A tryptophan sits on a helix of acylphosphatase (acyP) from Lacticaseibacillus paracasei, beside an arginine and just past a glycine-containing loop. This patch is the target for a nanobody, which we follow through a series of variants. Every structure and binding effect here is a computed estimate that would need confirming by experiment.

The target sequence: MVKLAKQIVVRGRVQGVGFRWATKMIADNLDISGTIENRSDGSVFIQAAGEPLNLAKFVAKVKAGPNPYANVSTYEEQPLEDVPNFRGFQVTG

The starting nanobody: QVQLVESGGGVVQPGRSLRLSCAASGFTFSRKDMGWYRQAPGKQRELVASDSDSGGYTYYADSVKGRFTISRDNSKNTMYLQMNSLKPEDTAVYYCAKDFYFPELGYMDVWGQGTQVTVSS

A model of the two together, with the target as the first chain:
């Protein structure tokens, strides 16, 4: 079973609107492990790992805004080569 | 275990002000998105104001922008909603919420019991 991992930075109306919790719910439903945290510059940082098809679905839902009050104006990702051993998907900050 | 208790509602005339409080127990506000929802009779709950765990990023619904101000005091584990220039359309039960989510996602963490705000002449 091949897992891919990505780190993701999103900007927009992404803090203070329940983005992290909605994203965790999506991740749990898609069996995506990783972390999500608010950064001091207003962005949200995500590390996400899972099977390629599920990870693609996760990314699509994040880009679209995981709830009605979030608005993702920019989306950037990079491969995550040194993947920590994530236990589920956790809100860390 | 986790509880949210709203207070500060009441009956006021249009143009007046109220300050709502939300006291939390069983968790701390740090690293939580906190928000105020309201529900008018026959309507769905709507998010009216929310902020991030840092307090630096806020959301306001267009209908309340410029009139309502959300704030939190993490040392008291309490969130506030200052409601100025109240209108009859603001009449609703007001709820605070932790890490709030939307019914479309099928999950809800914790709501308070709500506090009634009635704006009428």
């Amino acid at each position: 079973m091949v897992k891919l991992a990505k780190q993701i930075v999103v900007r927009g109306r992404v803090q203070g609107v329940g983005f992290r919790w909605a994203t965790k719910m999506i991740a749990d439903n898609l069996d995506i492990s990783g972390t999500i945290e608010n950064r001091s510059d207003g962005s949200v940082f995500i590390q996400a790992a899972g099977e390629p098809l599920n990870l693609a679905k996760f990314v699509a839902k994040v880009k679209a805004g995981p709830n009605p009050y979030a608005n993702v104006s920019t989306y950037e990702e990079q491969p995550l080569e040194d993947v920590p051993n994530f236990r589920g998907f956790q809100v860390t900050g | 275990q986790v509880q949210l208790v709203e207070s500060g509602g009441g009956v006021v005339q249009p143009g007046r002000s109220l300050r709502l409080s939300c006291a939390a127990s069983g968790f701390t506000f740090s690293r939580k998105d906190m928000g105020w929802y309201r529900q008018a009779p026959g309507k769905q709950r709507e998010l009216v104001a929310s902020d991030s765990d840092s307090g630096g990023y806020t959301y306001y619904a267009d209908s309340v922008k410029g009139r309502f101000t959300i704030s939190r005091d993490n040392s008291k584990n309490t969130m506030y909603l200052q409601m100025n220039s109240l209108k009859p359309e603001d009449t609703a039960v007001y709820y605070c919420a932790k890490d709030f989510y939307f019914p479309e996602l099928g999950y809800m963490d914790v709501w308070g019991q709500g506090t009634q705000v009635t704006v009428s002449s």

Residues are numbered sequentially along each chain, with no antibody scheme. At the start, the binder's Asp33 and Asp53 form salt bridges with target Arg20. Its CDR2 loop lies along the target loop around Gly16, while CDR3 meets the helix carrying Trp21 and Met25. Each variant is built from, and compared with, the best design so far, called the reference.

## Asp51→Asn

After Asp51→Asn in CDR2, how well does the nanobody bind? Less well than before, by prediction. The binder's Asp51 only grazes target Gly16, yet with its neutral amide counterpart in place, no reliable bound arrangement emerges. So slight a contact does not explain the drop, and the starting design remains the reference.

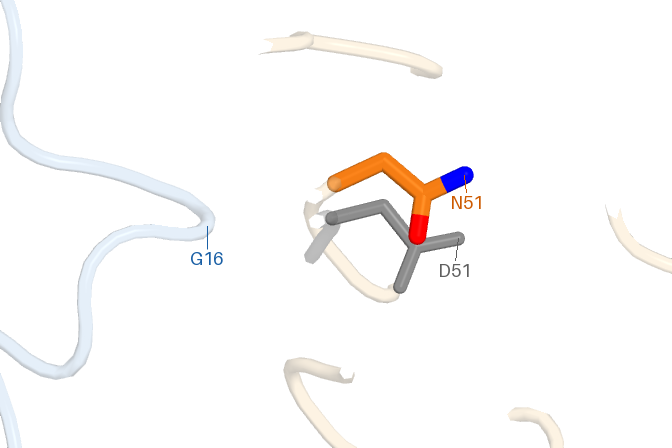
Asp51→Asn near target Gly16, with the old side chain in gray, the new one in orange and the target in blue. Here and below, any dashes link polar atoms that lie close in one sampled model; the text follows the consensus of the predictions, so the two can differ.

## Tyr107→Met

Is Tyr107→Met in CDR3 deleterious to binding? No, it is predicted to be neutral. The tyrosine rests against target Trp21 and Met25, and flexible methionine keeps both while also reaching Ala22.

However, binder Leu105 loses touch with target Ala22 and Met25, and binder Tyr57 gives up its hydrogen bond to the backbone of target Ser40. The gains and losses may cancel, and Tyr107 stays.

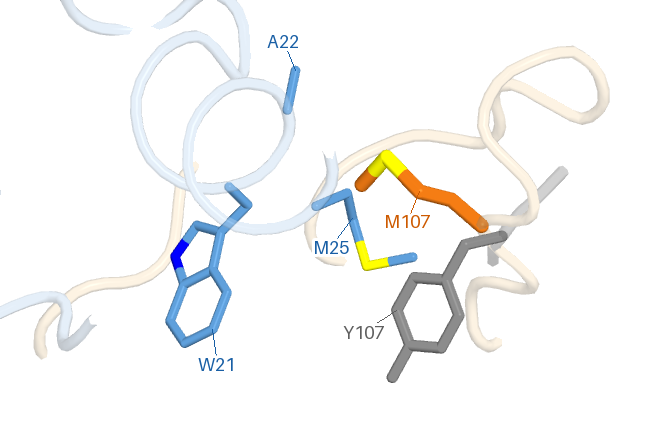
Tyr107→Met beside target Trp21, Ala22 and Met25.

## Asp51→Ile

Does Asp51→Ile make this a better binder? Yes, it is predicted to, and the variant becomes the reference. Like aspartate, isoleucine only brushes target Gly16. Over in CDR1, binder Lys32 gains contact with target Trp21, while binder Arg31 lets go of target Thr92.

The benefit may be indirect. Removing the charge seems insufficient, since asparagine does that too. Perhaps a hydrophobic side chain better supports the nanobody's own structure here.

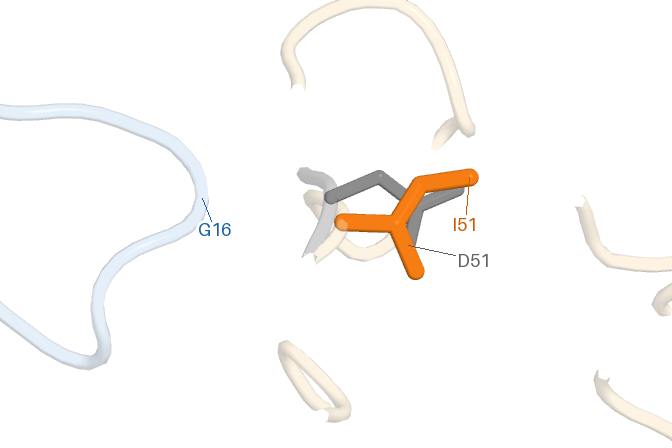
Asp51→Ile near target Gly16.

## Lys32→Ala

Does Lys32→Ala in CDR1 undermine what the reference does well? Yes, it weakens predicted binding and is set aside. Lysine's long carbon chain can lie against target Trp21, whereas alanine's methyl group hardly reaches it.

Binder Arg31 picks up hydrogen bonds to target Arg20 and Thr92, but binder Asp33 loses its packing against target Gly18, among other shifts. A reasonable inference is that position 32 needs enough bulk to cover the tryptophan.

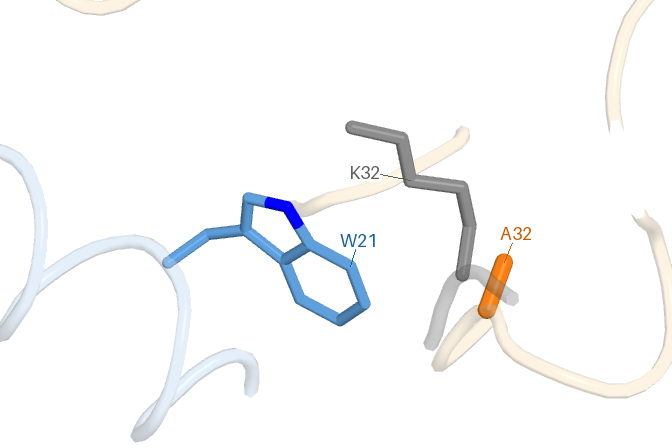
Lys32→Ala beside target Trp21.

## Lys32→His and Ser50→His

Do Lys32→His in CDR1 and Ser50→His in CDR2 together compromise recognition of the target? Yes, predicted recognition suffers badly, and neither change is kept. In the reference, the lysine leans on target Trp21 and the serine hydrogen-bonds to the backbone of target Gly16. The variant cannot be placed on the target with any confidence.

A histidine ring may be too bulky where serine approaches the backbone so closely, but the paired changes leave the blame unassigned.

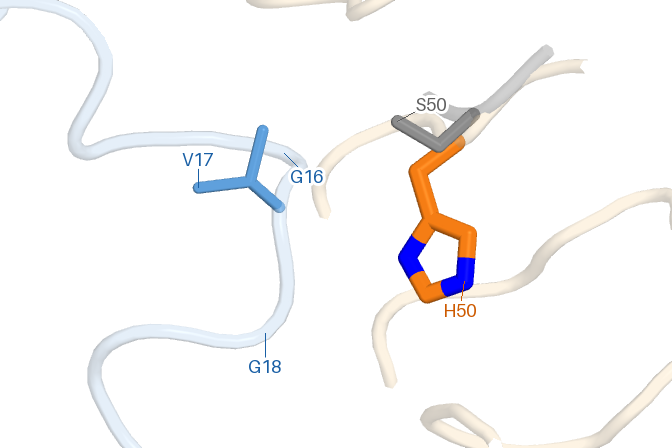
Ser50→His beside target Gly16, Val17 and Gly18.

## Ser52→Asp

How well does the nanobody bind after Ser52→Asp in CDR2? It is expected to bind far less well, so serine stays. Ser52 makes only glancing contact with target Gly16, and the aspartate variant yields no convincing complex.

The binder already brings Asp33 and Asp53 to this region. Another carboxylate might repel them, or be costly to strip of water against the target loop.

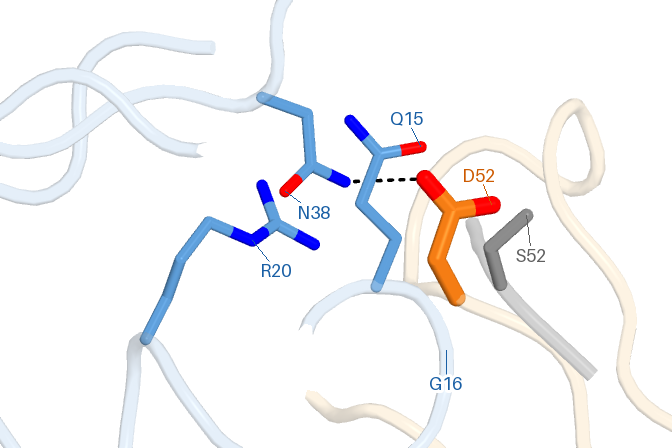
Ser52→Asp among target Gln15, Gly16, Arg20 and Asn38.

## Lys32→Tyr and Leu105→Pro

Is combining Lys32→Tyr in CDR1 with Leu105→Pro in CDR3 deleterious to binding? No, it is computed to be advantageous, and both changes enter the reference. Tyrosine keeps lysine's contact with target Trp21, now offering an aromatic ring. Proline gives up leucine's contact with target Ala22 and finds no consistent partner, while binder Tyr107 slips off target Met25.

Ring-against-ring packing could help, as could a CDR3 stiffened by proline. Neither change is tested alone, so the credit belongs to the pair.

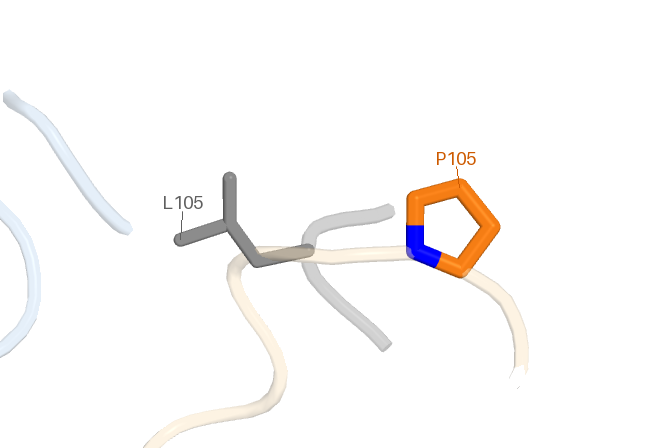
Leu105→Pro, with the old binder laid onto the new pose and no target residue close enough to draw.

## Tyr59→Gln

Does Tyr59→Gln in CDR2 make a better binder? No, the prediction is a worse one, and tyrosine is retained. Tyr59 lies against target Arg13, while glutamine touches both Arg13 and Val17. In CDR3, binder Tyr101 also gains contacts with target Gly18 and Trp21, and binder Pro103 reaches target Ile26.

These additions do not account for the decline. Possibly an aromatic face suits the arginine better than a flexible amide does.

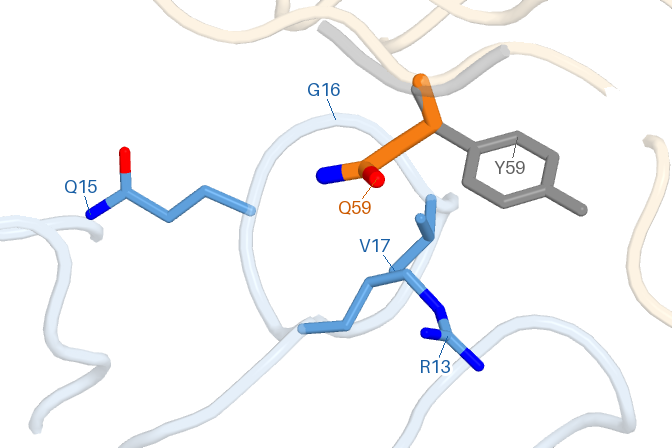
Tyr59→Gln alongside target Arg13, Gln15, Gly16 and Val17.

## Asp99→Met

Does Asp99→Met in CDR3 undermine the reference's strengths? No, its modelled binding keeps pace. Aspartate sits against target Trp21, whereas methionine reaches target Val17 and Tyr69 instead. Binder Phe100 now meets target Trp21 and Met25, and binder Phe102 meets target Tyr69.

This looks like an even trade, with new hydrophobic contacts offsetting whatever the aspartate provides. The reference keeps Asp99.

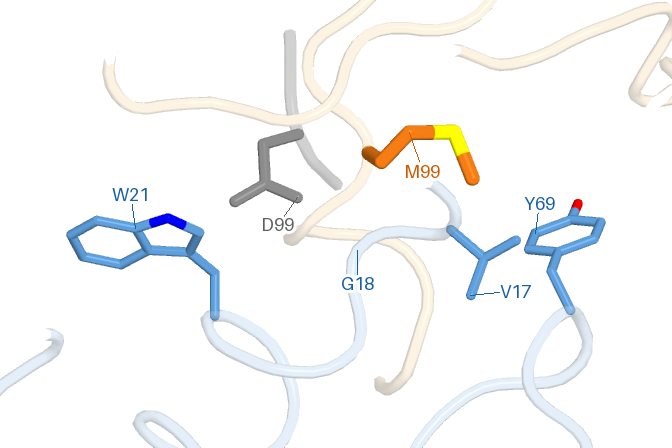
Asp99→Met among target Val17, Gly18, Trp21 and Tyr69.

## Phe100→Leu

Does Phe100→Leu in CDR3 compromise recognition? No, predicted recognition improves, and leucine is carried forward. Although Phe100 touches the target loop in the starting design, it has no stable contact in the current reference. Leucine nestles against target Val17, Gly18 and Tyr69.

The smaller, branched side chain probably fits this surface better than a rigid ring. The gain comes even though binder Tyr57 loses its hydrogen bond to the backbone of target Ser40.

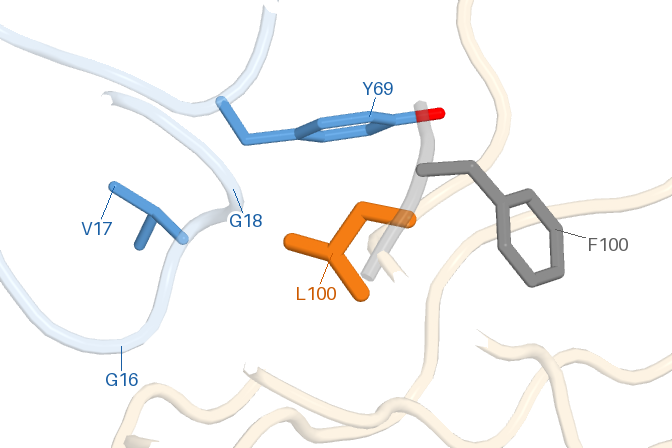
Phe100→Leu beside target Gly16, Val17, Gly18 and Tyr69.

## Phe102→Thr

After Phe102→Thr in CDR3, how well does the nanobody bind? Better than before, the prediction says, making this variant the reference. Phenylalanine rests on target Pro68, but threonine contacts Ala22 and Met25 on the target helix. Binder Tyr101 takes over at target Pro68 and Tyr69, and the backbone of binder Arg31 gains a hydrogen bond to target Trp21.

The smaller residue seems to let CDR3 rearrange so that neighbouring positions cover both the helix and the loop.

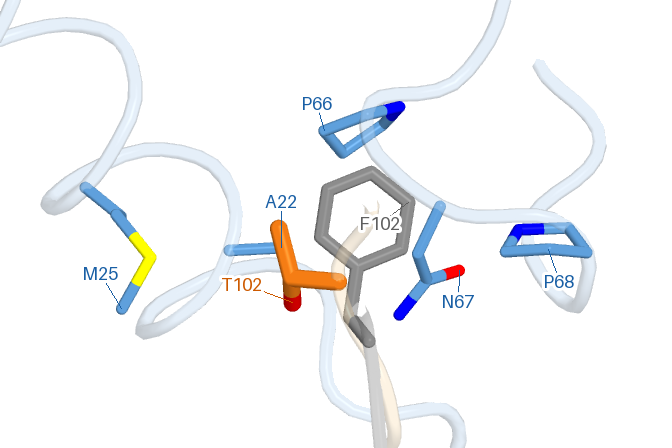
Phe102→Thr with target Ala22, Met25, Pro66, Asn67 and Pro68.

## Asp99→Leu

Is Asp99→Leu deleterious to binding? Yes, it is predicted to be, and the change is dropped. Leucine trades aspartate's contact with target Trp21 for one with Val17. Binder Leu100 shifts to that tryptophan, leaving target Val17 and Tyr69, and the binder's framework Tyr37 loses its hydrogen bond to target Tyr69.

The adjacent leucines may compete for the same surface. Gains elsewhere, including binder Thr102 reaching target Ile26, apparently fail to compensate.

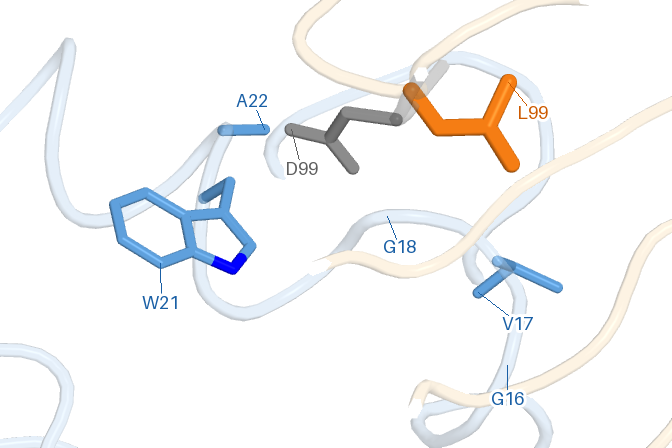
Asp99→Leu among target Gly16, Val17, Gly18, Trp21 and Ala22.

## Arg31→Leu

Does Arg31→Leu in CDR1 make a better binder? No, predicted binding is about the same, so arginine stays. Leucine loses the hydrogen bond to the backbone of target Val91. The bond to target Trp21 survives, as it uses the binder's own backbone.

Meanwhile, binder Asp33 gains a hydrogen bond to the backbone of target Gly16, and binder Glu104 settles against target Asn29. The arginine side chain appears dispensable here.

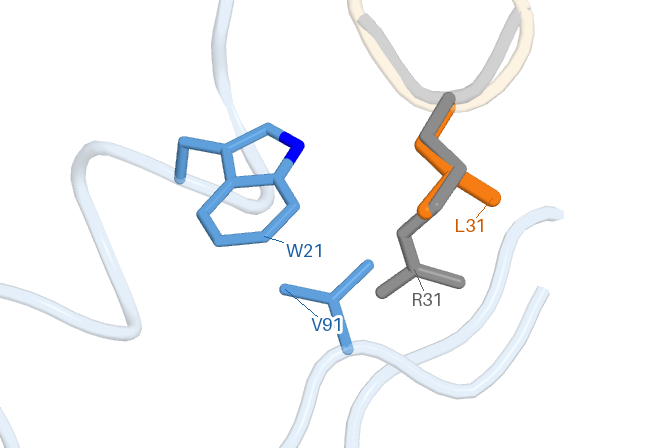
Arg31→Leu near target Trp21 and Val91.

## Asp99→Val

Does Asp99→Val undermine what the reference achieves? Yes, computed binding weakens, and aspartate remains. Valine contacts target Val17, Gly18 and Tyr69 in place of Trp21. Binder Leu100 again moves from target Val17 to Trp21, and binder Tyr37 loses both its hydrogen bond and its packing with target Tyr69. New hydrogen bonds from binder Asp33 and Tyr101 do not rescue the variant.

Methionine also leaves the tryptophan, without penalty in an earlier reference, so that loss alone is an incomplete explanation. Disturbing the binder's Leu100 and Tyr37 is the likelier cost.

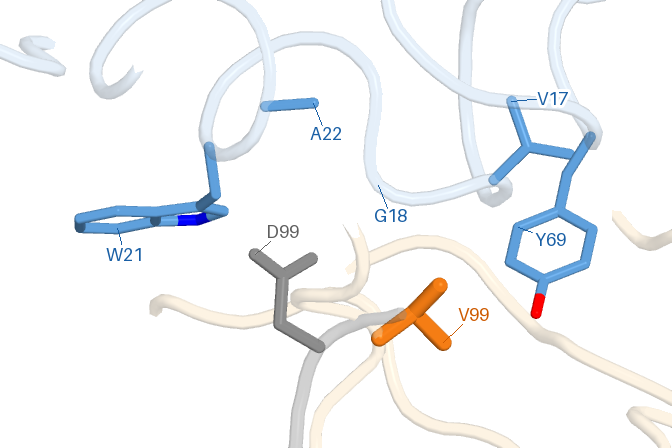
Asp99→Val among target Val17, Gly18, Trp21, Ala22 and Tyr69.

## What this target wants

The best design overall is the Phe102→Thr variant, which also carries Lys32→Tyr, Asp51→Ile, Phe100→Leu and Leu105→Pro. It is predicted to bind far better than the start, with a confidently modelled interface.

Its sequence: QVQLVESGGGVVQPGRSLRLSCAASGFTFSRYDMGWYRQAPGKQRELVASISDSGGYTYYADSVKGRFTISRDNSKNTMYLQMNSLKPEDTAVYYCAKDLYTPEPGYMDVWGQGTQVTVSS

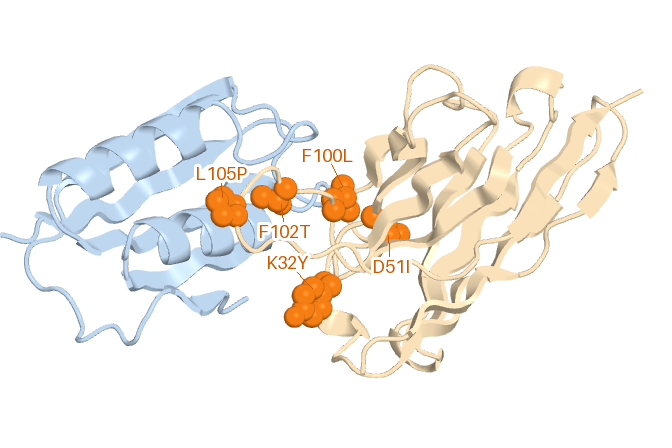
The whole final complex, with the target in pale blue, the binder in pale orange and side chains that differ from the start as orange spheres.

The predictions favor a polar grip on the target's Gly16 loop and Arg20. Binder Asp33 and Asp53 supply the salt bridges, though neither is varied here, and Asp33 and Ser50 hydrogen-bond to the loop's backbone. Binder tyrosines surround this core: Tyr32 on target Trp21, Tyr57 on target Gln15, Tyr59 on target Arg13, and Tyr37 and Tyr101 on target Tyr69.

In the binder's CDR3, they favor fit over bulk, with Asp99 by target Trp21, a medium-sized hydrophobic Leu100 against target Val17 and Tyr69, and a small Thr102 on the helix. Binder Glu104 adds a salt bridge to target Lys61. Pro105 is supported only in combination with Tyr32, while hydrophobic Ile51 in CDR2 helps despite hardly touching the target.

The binder changes they discourage are alanine at 32, asparagine at 51, aspartate at 52, glutamine at 59, paired histidines at 32 and 50, and leucine or valine at 99 beside Leu100. Several of these create new contacts, so it is always worth asking what a new contact displaces.